# An antibody Fv against a charged loop of a rhodanese domain-containing protein

## The site and the starting interface

A lysine, set in a run of charged loop residues and approached by both antibody chains, was the most distinctive residue of the site. The target was a rhodanese domain-containing protein from Wolinella succinogenes, and the binder was an antibody Fv. All structures and outcomes described here were computed rather than measured, and real binding may differ.

Target sequence: MRGWKSLFGVVVMTLGLQAQTLELGSYLERFDYKEREEMKIKLAEALALYEAGEAEILDIRFQEEWEVWRLGFGKHIPLPELPGRLGELDKKRLIITICPHYDRALMARLYLVTQGFKARYLSDGMLGMVGYLRGANAKEFLEEIKR

Starting design: VH: EVKLEESGGGLVQPGGSMKLSCAASGFIFSISTMDWVRQSPEKGLEWVAEIWNKAISRAIHYAESVKGRFTVSRDDSKSSVYLQMNSLRAEDTGIYYCSGSVTKYWGQGTLVTVSA VL: QVVLTQSPGIMSASPGEKVTITCSASSSVNNMYWFQQKPGTSPKLWIYSTSNLTSGVPARFRGSGSGTSYSLTISRMEAEDAATYYCQQGVGYPYTFGGGTKLEIK

The two are predicted to dock like this:
């Protein structure tokens, strides 16, 4: 009667749980008309979602730009630092990326989507936002976000 | 004043069906993400389902334990969210809470008992 | 799926004591939510995105942590803080809760 020896058990090292991630090529292959509409957001909707606690606003300008002037609300992560600082963002909330116009904000939004975040870039830009948030509009906005 | 009011709970036999409703007021429902969460002595708090607002997406997600059996839906004109529960099991017993605005607001819950 | 283990399961604290409740994740998460629940009531969102206090939460509460280790701290225990506290991760589906920490006043 021949006995069989058990083979050495395979130790499987499980990588830590990762958020759903998507390679850029795979994102492009899935790009459709719906995504074309949903990649951006206009100012009125962005502020409404932020006031409701449904969204975070993320300024991705360089540190020096932020030091010269900044919004009194939202988060600041310079674009080059974003890959290393994803832990500061909340995946339960929509991330609205902003820069003065929208070119850097679009790049940040694309990256965040590939990293499993819900994200849109503000198509009106920070220039549009600060143009609206003046006088009574600013006062009312501050009262709403402090509720 | 924000209010979330769940209704439709009660006693049901295993394999049965039940529909829960949650009526909301005092906040802008149409832009709010809504969740169902249940609680039992054995399992504690357990997330059940999430439905995003229509303004940014209509994404719907379920806990694995209820997928294929439960369906969440919303009617923004009535400021209401629903949970259709089919093929109910004893382990589905618990208090079902409706919550809104990324779990900022909670209802008082409705008891669902699944027992022969 | 991410398992959250809260420690301790039950604890008591005297008024004025510092309280720390921990939440350990089975794999790395990027933030933590905390809920307070008193008997006969629904959960209340207490701390969101790791360290942000919900409006109306006393300043003596603090949330902190990263990776697999998170905590809720009360700098000076008050009688009204007696409750059960739950952590929750929202990084990936399914969202999961910890088992709770029952905090009692001495």
């Amino acid at each position: 009667m021949r006995g069989w020896k058990s083979l050495f058990g395979v130790v499987v090292m499980t990588l830590g749980l990762q958020a759903q991630t998507l390679e850029l090529g795979s994102y492009l292959e899935r790009f459709d008309y719906k995504e074309r509409e949903e990649m951006k957001i206009k100012l009125a909707e962005a502020l409404a979602l932020y006031e409701a606690g449904e969204a975070e606003i993320l300024d991705i300008r360089f540190q020096e730009e932020w030091e010269v002037w900044r919004l009194g609300f939202g988060k600041h992560i310079p674009l080059p630092e974003l890959p290393g600082r994803l832990g500061e963002l909340d995946k339960k909330r929509l991330i609205i990326t902003i820069c003065p116009h929208y070119d850097r904000a679009l790049m940040a939004r694309l990256y965040l989507v590939t990293q499993g975040f819900k994200a849109r870039y503000l198509s009106d830009g920070m220039l549009g936002m600060v143009g609206y948030l003046r006088g009574a509009n600013a006062k009312e906005f501050l009262e709403e976000i402090k509720r | 004043e924000v209010k979330l009011e769940e209704s439709g709970g009660g006693l049901v036999q295993p394999g049965g069906s039940m529909k829960l409703s949650c009526a909301a007021s005092g906040f802008i429902f149409s832009i709010s993400t809504m969740d169902w969460v249940r609680q039992s002595p054995e399992k504690g708090l357990e997330w059940v389902a999430e439905i995003w607002n229509k303004a940014i997406s209509r994404a719907i997600h379920y806990a694995e334990s209820v997928k294929g059996r439960f369906t969440v839906s919303r009617d923004d004109s009535k400021s209401s969210v629903y949970l259709q529960m089919n093929s109910l099991r004893a382990e589905d017993t618990g208090i079902y809470y409706c919550s809104g605005s990324v779990t900022k607001y909670w209802g008082q819950g409705t008891l669902v008992t699944v027992s022969a | 799926q991410v398992v959250l283990t809260q420690s301790p399961g039950i604890m008591s604290a005297s008024p004025g004591e510092k309280v720390t409740i921990t939440c350990s994740a089975s794999s790395s998460v990027n933030n933590m939510y905390w809920f307070q629940q008193k008997p006969g009531t629904s959960p209340k969102l207490w701390i969101y995105s790791t360290s942000n206090l919900t409006s109306g939460v006393p300043a003596r509460f603090r949330g902190s942590g990263s990776g697999t280790s998170y905590s809720l701290t009360i700098s000076r225990m008050e009688a009204e803080d007696a409750a059960t506290y739950y952590c929750q991760q929202g990084v990936g589906y399914p969202y999961t809760f910890g088992g709770g920490t029952k905090l009692e006043i001495k």

Binder residues carry the prefix VH or VL and are numbered sequentially along each chain.

In the starting model, that lysine, target K92, touched VH V102, VL Y33 and VL Y95 and was hydrogen-bonded to VL Q88. Its neighbour, target D90, accepted hydrogen bonds from VL Y33 and VL S49. Elsewhere, VH T33 bonded to target E54, and VH I31 rested against the helical target residues A48 and L49. Each variant was built on the running best, initially this design, and compared with it.

## CDR-H2, CDR-H1 and the acidic target residues

For binding to the target, the combination of VH I56M, VL Y33F and VL S49R was predicted to be strongly detrimental. VH I56 had lain against target L94 and R120, while the hydroxyls of VL Y33 and VL S49 had bonded to target D90, the former also to target R93. The variant could not be placed reliably on the target, so its contacts were unknown. Removing both hydroxyls from around the carboxylate was a plausible cause, although no single substitution could be blamed.

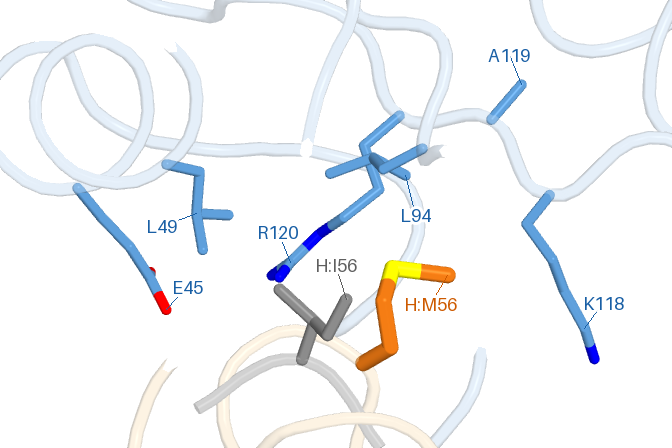
VH I56M is shown near target L94, K118 and R120, with the old side chain in gray, the new one in orange and target residues in blue. Throughout, dashed lines are the polar contacts of just the one model drawn; the text goes by what most predictions agree on, which may be fewer bonds.

With VH I56V alone, predicted affinity was higher than that of the running best. Valine kept the contact with target L94 and leaned on target K118 in place of R120, to which the backbone hydrogen bond was also lost. The shorter branched side chain may have fitted more comfortably against these strand residues. This variant became the running best.

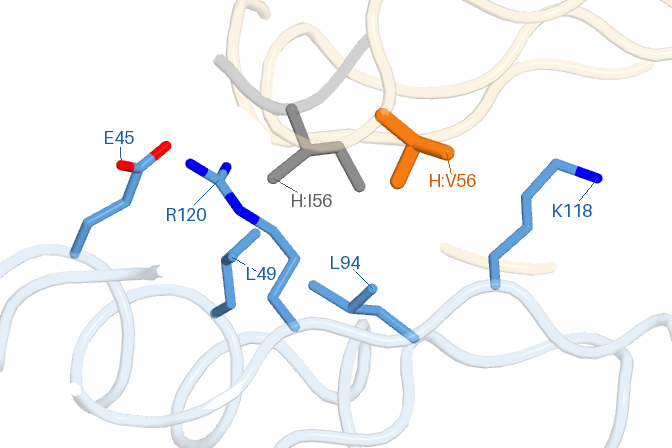
VH I56V is shown with target L94, K118 and R120.

When VH A55S was introduced into the running best, modelled binding was weakened. Serine retained alanine's backbone hydrogen bond to target R120 and added a bond to target E45. Around it, VH V56 regained its backbone bond to target R120 but left target K118, and hydrogen bonds from VH N53 to target E54 and from VH S57 to target E38 disappeared. VH R58 also came close to the like-charged target K34. The new bonds apparently did not repay this disturbance of the loop, and alanine was kept.

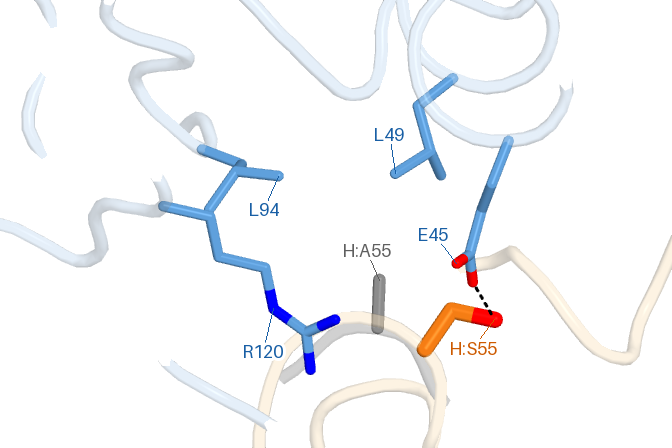
VH A55S is shown with target E45, L49 and R120.

Variant VH T33I behaved in the predictions as a severely compromised binder. Threonine had bonded to target E54 through both its backbone and its side chain, whereas no dependable complex emerged with isoleucine. Isoleucine is similarly branched but larger and without a hydroxyl, so it probably deprived the carboxylate of a partner while crowding a polar spot.

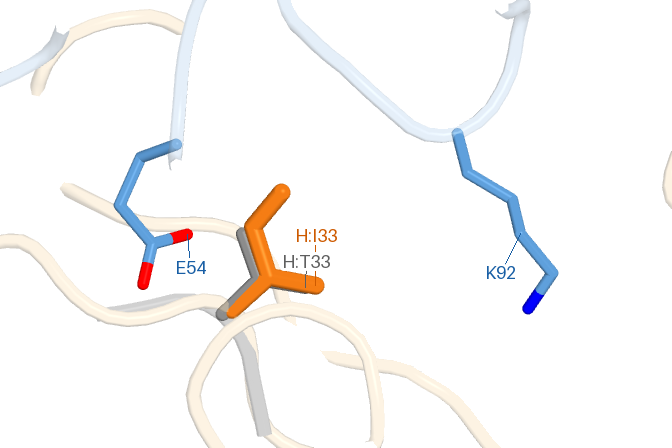
VH T33I is shown with target E54 and K92.

## The VL loops and CDR-H3 around the target lysine

Between the running best and the variant carrying VL N31V, VL G90V and VL V91N, the better predicted binder was the variant. All three original residues had only grazed the target. Afterwards, VL V31 sat against target D90 and VL V90 against target K92, while VL N91 remained peripheral. Target K92 also exchanged its hydrogen bond with VL Q88 for salt bridges with VH D35 and VH E50.

Lysine has a hydrocarbon stem and a charged tip, and this arrangement plausibly served both. The contributions of the three substitutions were not separated, and all were carried forward.

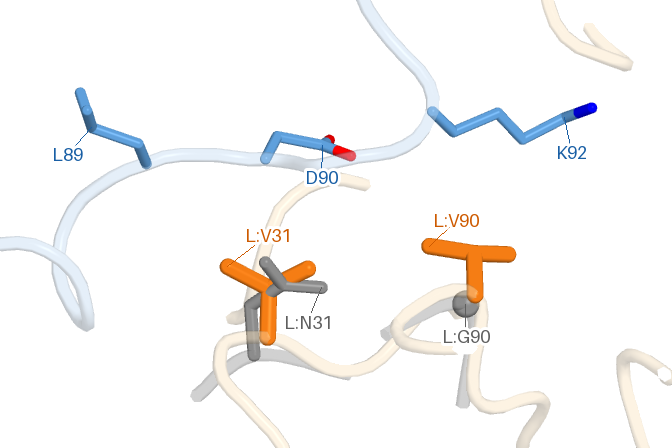
VL G90V and VL N31V are shown with target L89, D90 and K92.

VL V90I was computed to be highly detrimental to binding. Valine had contacted target K92, and isoleucine extended this to target D90 and K91. Although VH gained contacts with target L49 and A52, the salt bridge from VH E50 to target K92 was lost, and VH W52 came away from target K92 and R93. One extra carbon thus seemed enough to upset the fit around the lysine, and valine stayed.

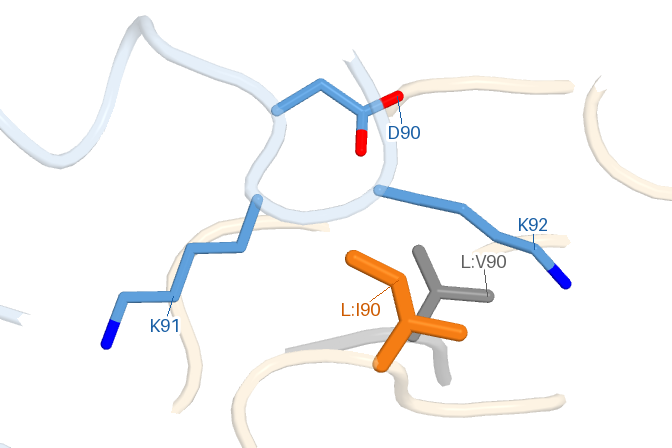
VL V90I is shown with target D90, K91 and K92.

For VH K104N, expected affinity was lower than that of the running best. The original lysine had only brushed target R147, and asparagine made no persistent contact. New hydrogen bonds formed elsewhere to target K91 and K92, but the bridge from VH E50 to target K92 disappeared, as did bonds from VH N53 to target E54 and from VH S101 to the backbone of target A52. The penalty was therefore probably indirect.

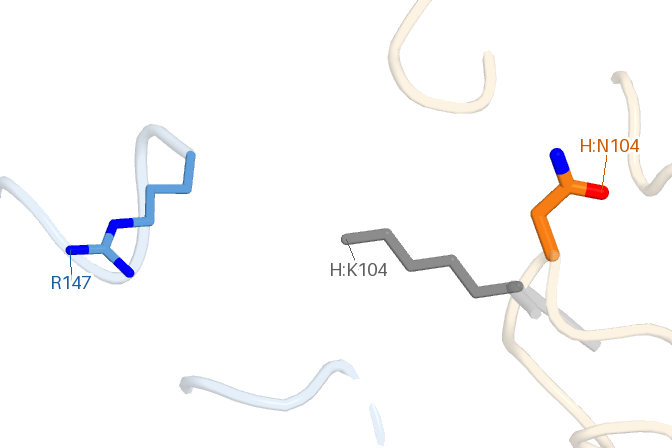
VH K104N is shown with target R147.

Introducing VL S49Y into the running best weakened predicted binding. Serine had donated a hydrogen bond to target D90. Tyrosine instead lay against target D90 and K75 and bonded to target E56, while the adjacent VL Y48 lost its contact with target R93. A short side chain that placed its hydroxyl directly at the aspartate appeared to be worth more than a larger contact surface.

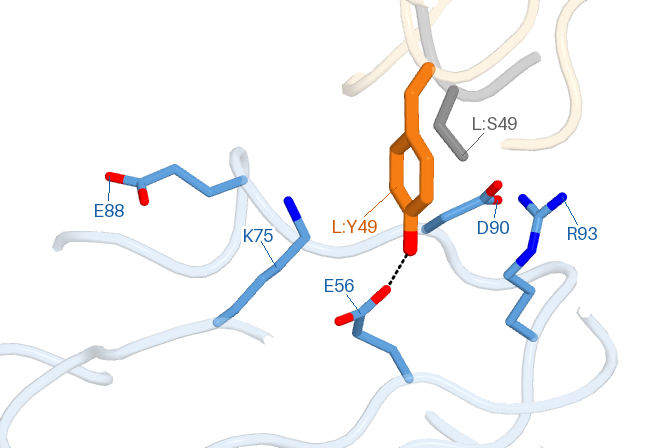
VL S49Y is shown with target E56, K75, D90 and R93.

The variant combining VH S101L, VL V31A and VL Y93D was modelled as a greatly compromised binder. Previously, VH S101 had bonded to the backbone of target A52, VL V31 had rested on target D90, and VL Y93 had lightly touched target K118. No trustworthy arrangement of the new complex was obtained. Loss of the serine hydroxyl, trimming of the valine or replacement of the aromatic ring by a charge could each have contributed.

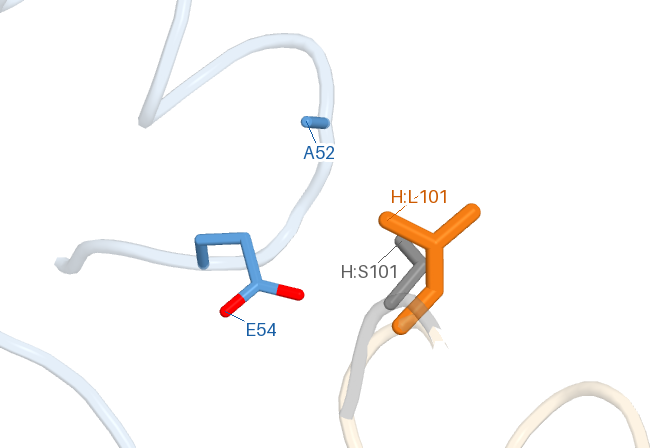
VH S101L is shown with target A52 and E54.

Of the running best and the variant with VH T33R, VL Y33F and VL G92R, the better predicted binder was by far the running best. VH R33 kept the backbone bond to target E54 but lost the side-chain bond and brought a positive charge beside target K92. VL F33 still lay against target D90 and K92, without tyrosine's hydrogen bonds to target D90 and R93. VL R92 reached target L17, whereas glycine had only skimmed target Q20.

The bridge from VH E50 to target K92 was among the other losses. Charge repulsion and missing hydroxyls were likely explanations, but their shares could not be assigned.

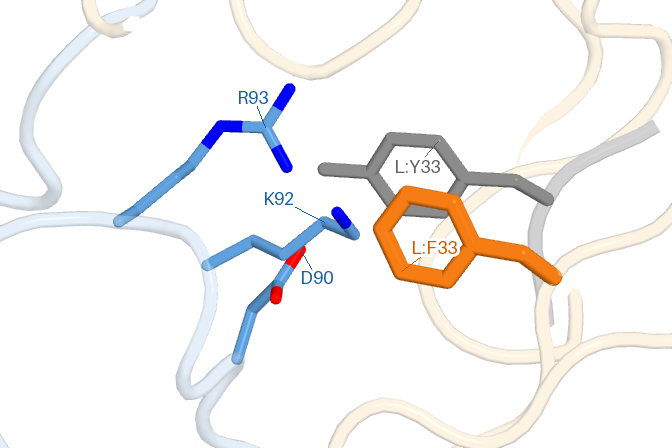
VL Y33F is shown with target D90, K92 and R93.

## The CDR-L3 edge near target K118

For target binding, VL Y93H was predicted to be severely detrimental. Tyrosine had made only glancing contact with target K118, yet the histidine variant yielded no reliable binding geometry. The direct contacts did not explain so large an effect.

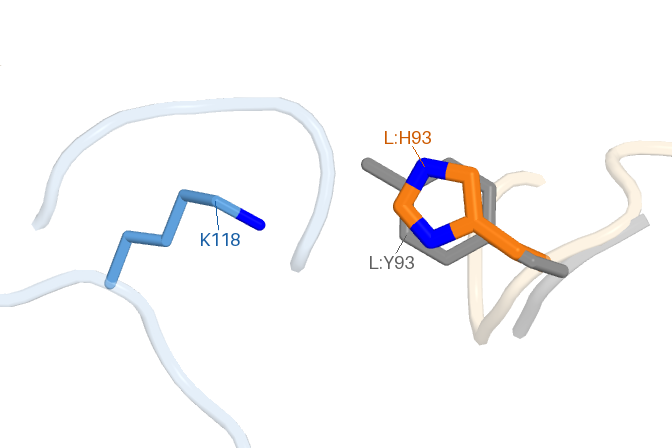
VL Y93H is shown near target K118, with the variant superimposed on the pose of the earlier design.

Variant VL Y93F had lower computed affinity than the running best. Phenylalanine made no lasting target contact, although VH E50 gained a salt bridge with target K118. The penalty was milder than with histidine, suggesting that both the six-membered ring and its hydroxyl mattered, perhaps by supporting the binder's own loops. The contacts did not establish this, and tyrosine was retained.

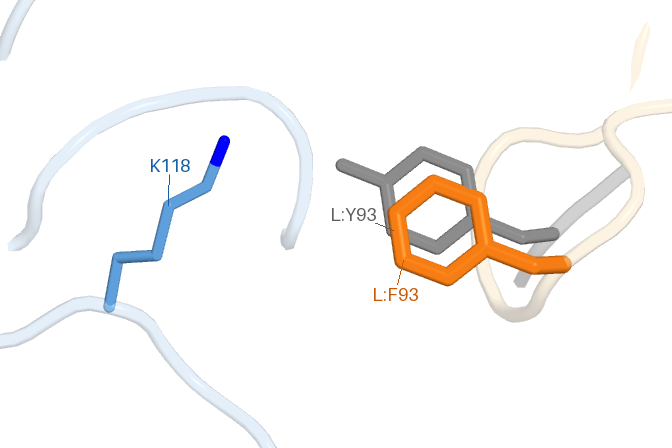
VL Y93F is shown with target K118.

## CDR-H3 and CDR-H1 near target A52 and E54

When VH T103Y and VH K104Q were introduced together, predicted binding was improved. VH T103 had scarcely reached target K92, whereas tyrosine packed against it. VH Q104 replaced a marginal contact with target R147 by a hydrogen bond to the backbone of target A52, which VH S101 released. VH A55 also gained contact with target L49, and VH V102 left target R93.

The ring may have further enclosed the target lysine, and glutamine may have spanned a distance that the shorter asparagine tried earlier could not. Neither substitution was tested alone, and both entered the running best.

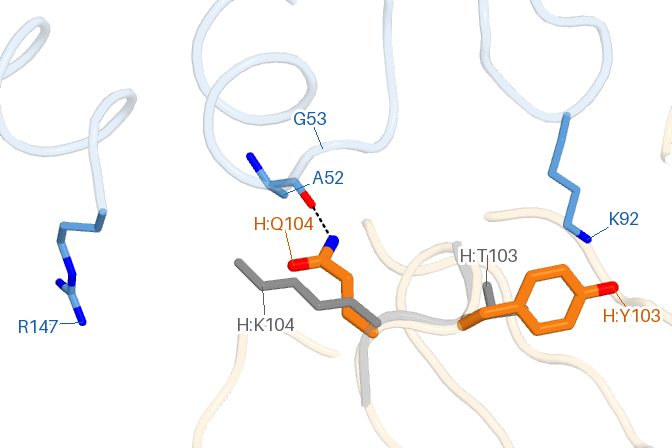
VH T103Y and VH K104Q are shown with target A52, K92 and R147.

Variant VH S32G behaved in the predictions as a binder roughly equivalent to the running best. Serine and glycine each made only slight contact with target E54, although VH S101 gained a hydrogen bond to that residue. The serine side chain seemed to contribute little, and the substitution was not adopted.

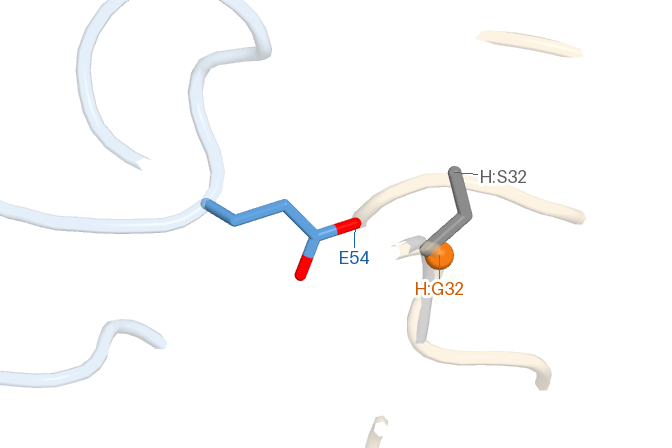
VH S32G is shown with target E54.

## The interface as a whole

The best design overall carried VH I56V, VH T103Y, VH K104Q, VL N31V, VL G90V and VL V91N. It was predicted to bind far better than the starting design, and its interface was modelled with confidence.

Final design: VH: EVKLEESGGGLVQPGGSMKLSCAASGFIFSISTMDWVRQSPEKGLEWVAEIWNKAVSRAIHYAESVKGRFTVSRDDSKSSVYLQMNSLRAEDTGIYYCSGSVYQYWGQGTLVTVSA VL: QVVLTQSPGIMSASPGEKVTITCSASSSVNVMYWFQQKPGTSPKLWIYSTSNLTSGVPARFRGSGSGTSYSLTISRMEAEDAATYYCQQVNGYPYTFGGGTKLEIK

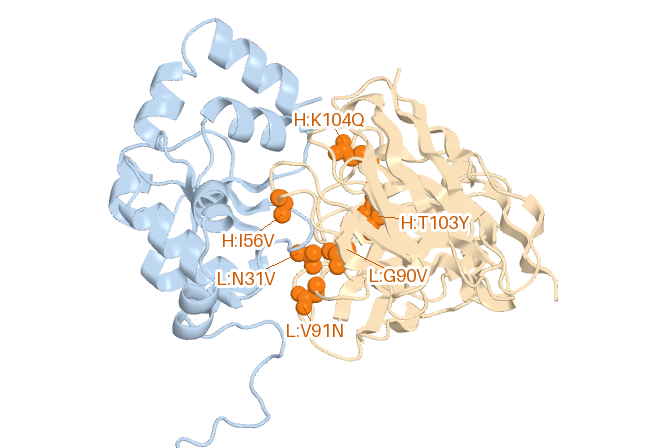
The final complex is shown with the target in pale blue, the binder in pale orange and side chains that differ from the start as orange spheres.

The predictions favored a binder that enclosed target K92, with carboxylates at VH D35 and VH E50 for its charge. The walls were aromatic or compact aliphatic side chains: VH W52, VH V102, VH Y103, VL Y33, VL V90 and VL Y95. They also favored hydroxyls facing the acidic residues, with VH T33 at target E54 and with VL S49 and probably VL Y33 at target D90. At the margins, the preferred design had small nonpolar residues at VH A55, VH V56 and VL V31, an amide at VH Q104 that reached the target backbone, and tyrosine at VL Y93 despite its sparse contact.

The predictions disfavored extra bulk at VL V90 or VL S49, loss of the hydroxyls serving the target carboxylates and, less certainly, positive charge beside target K92. An added contact was generally a poor trade when it displaced the salt bridges and hydrogen bonds already in place.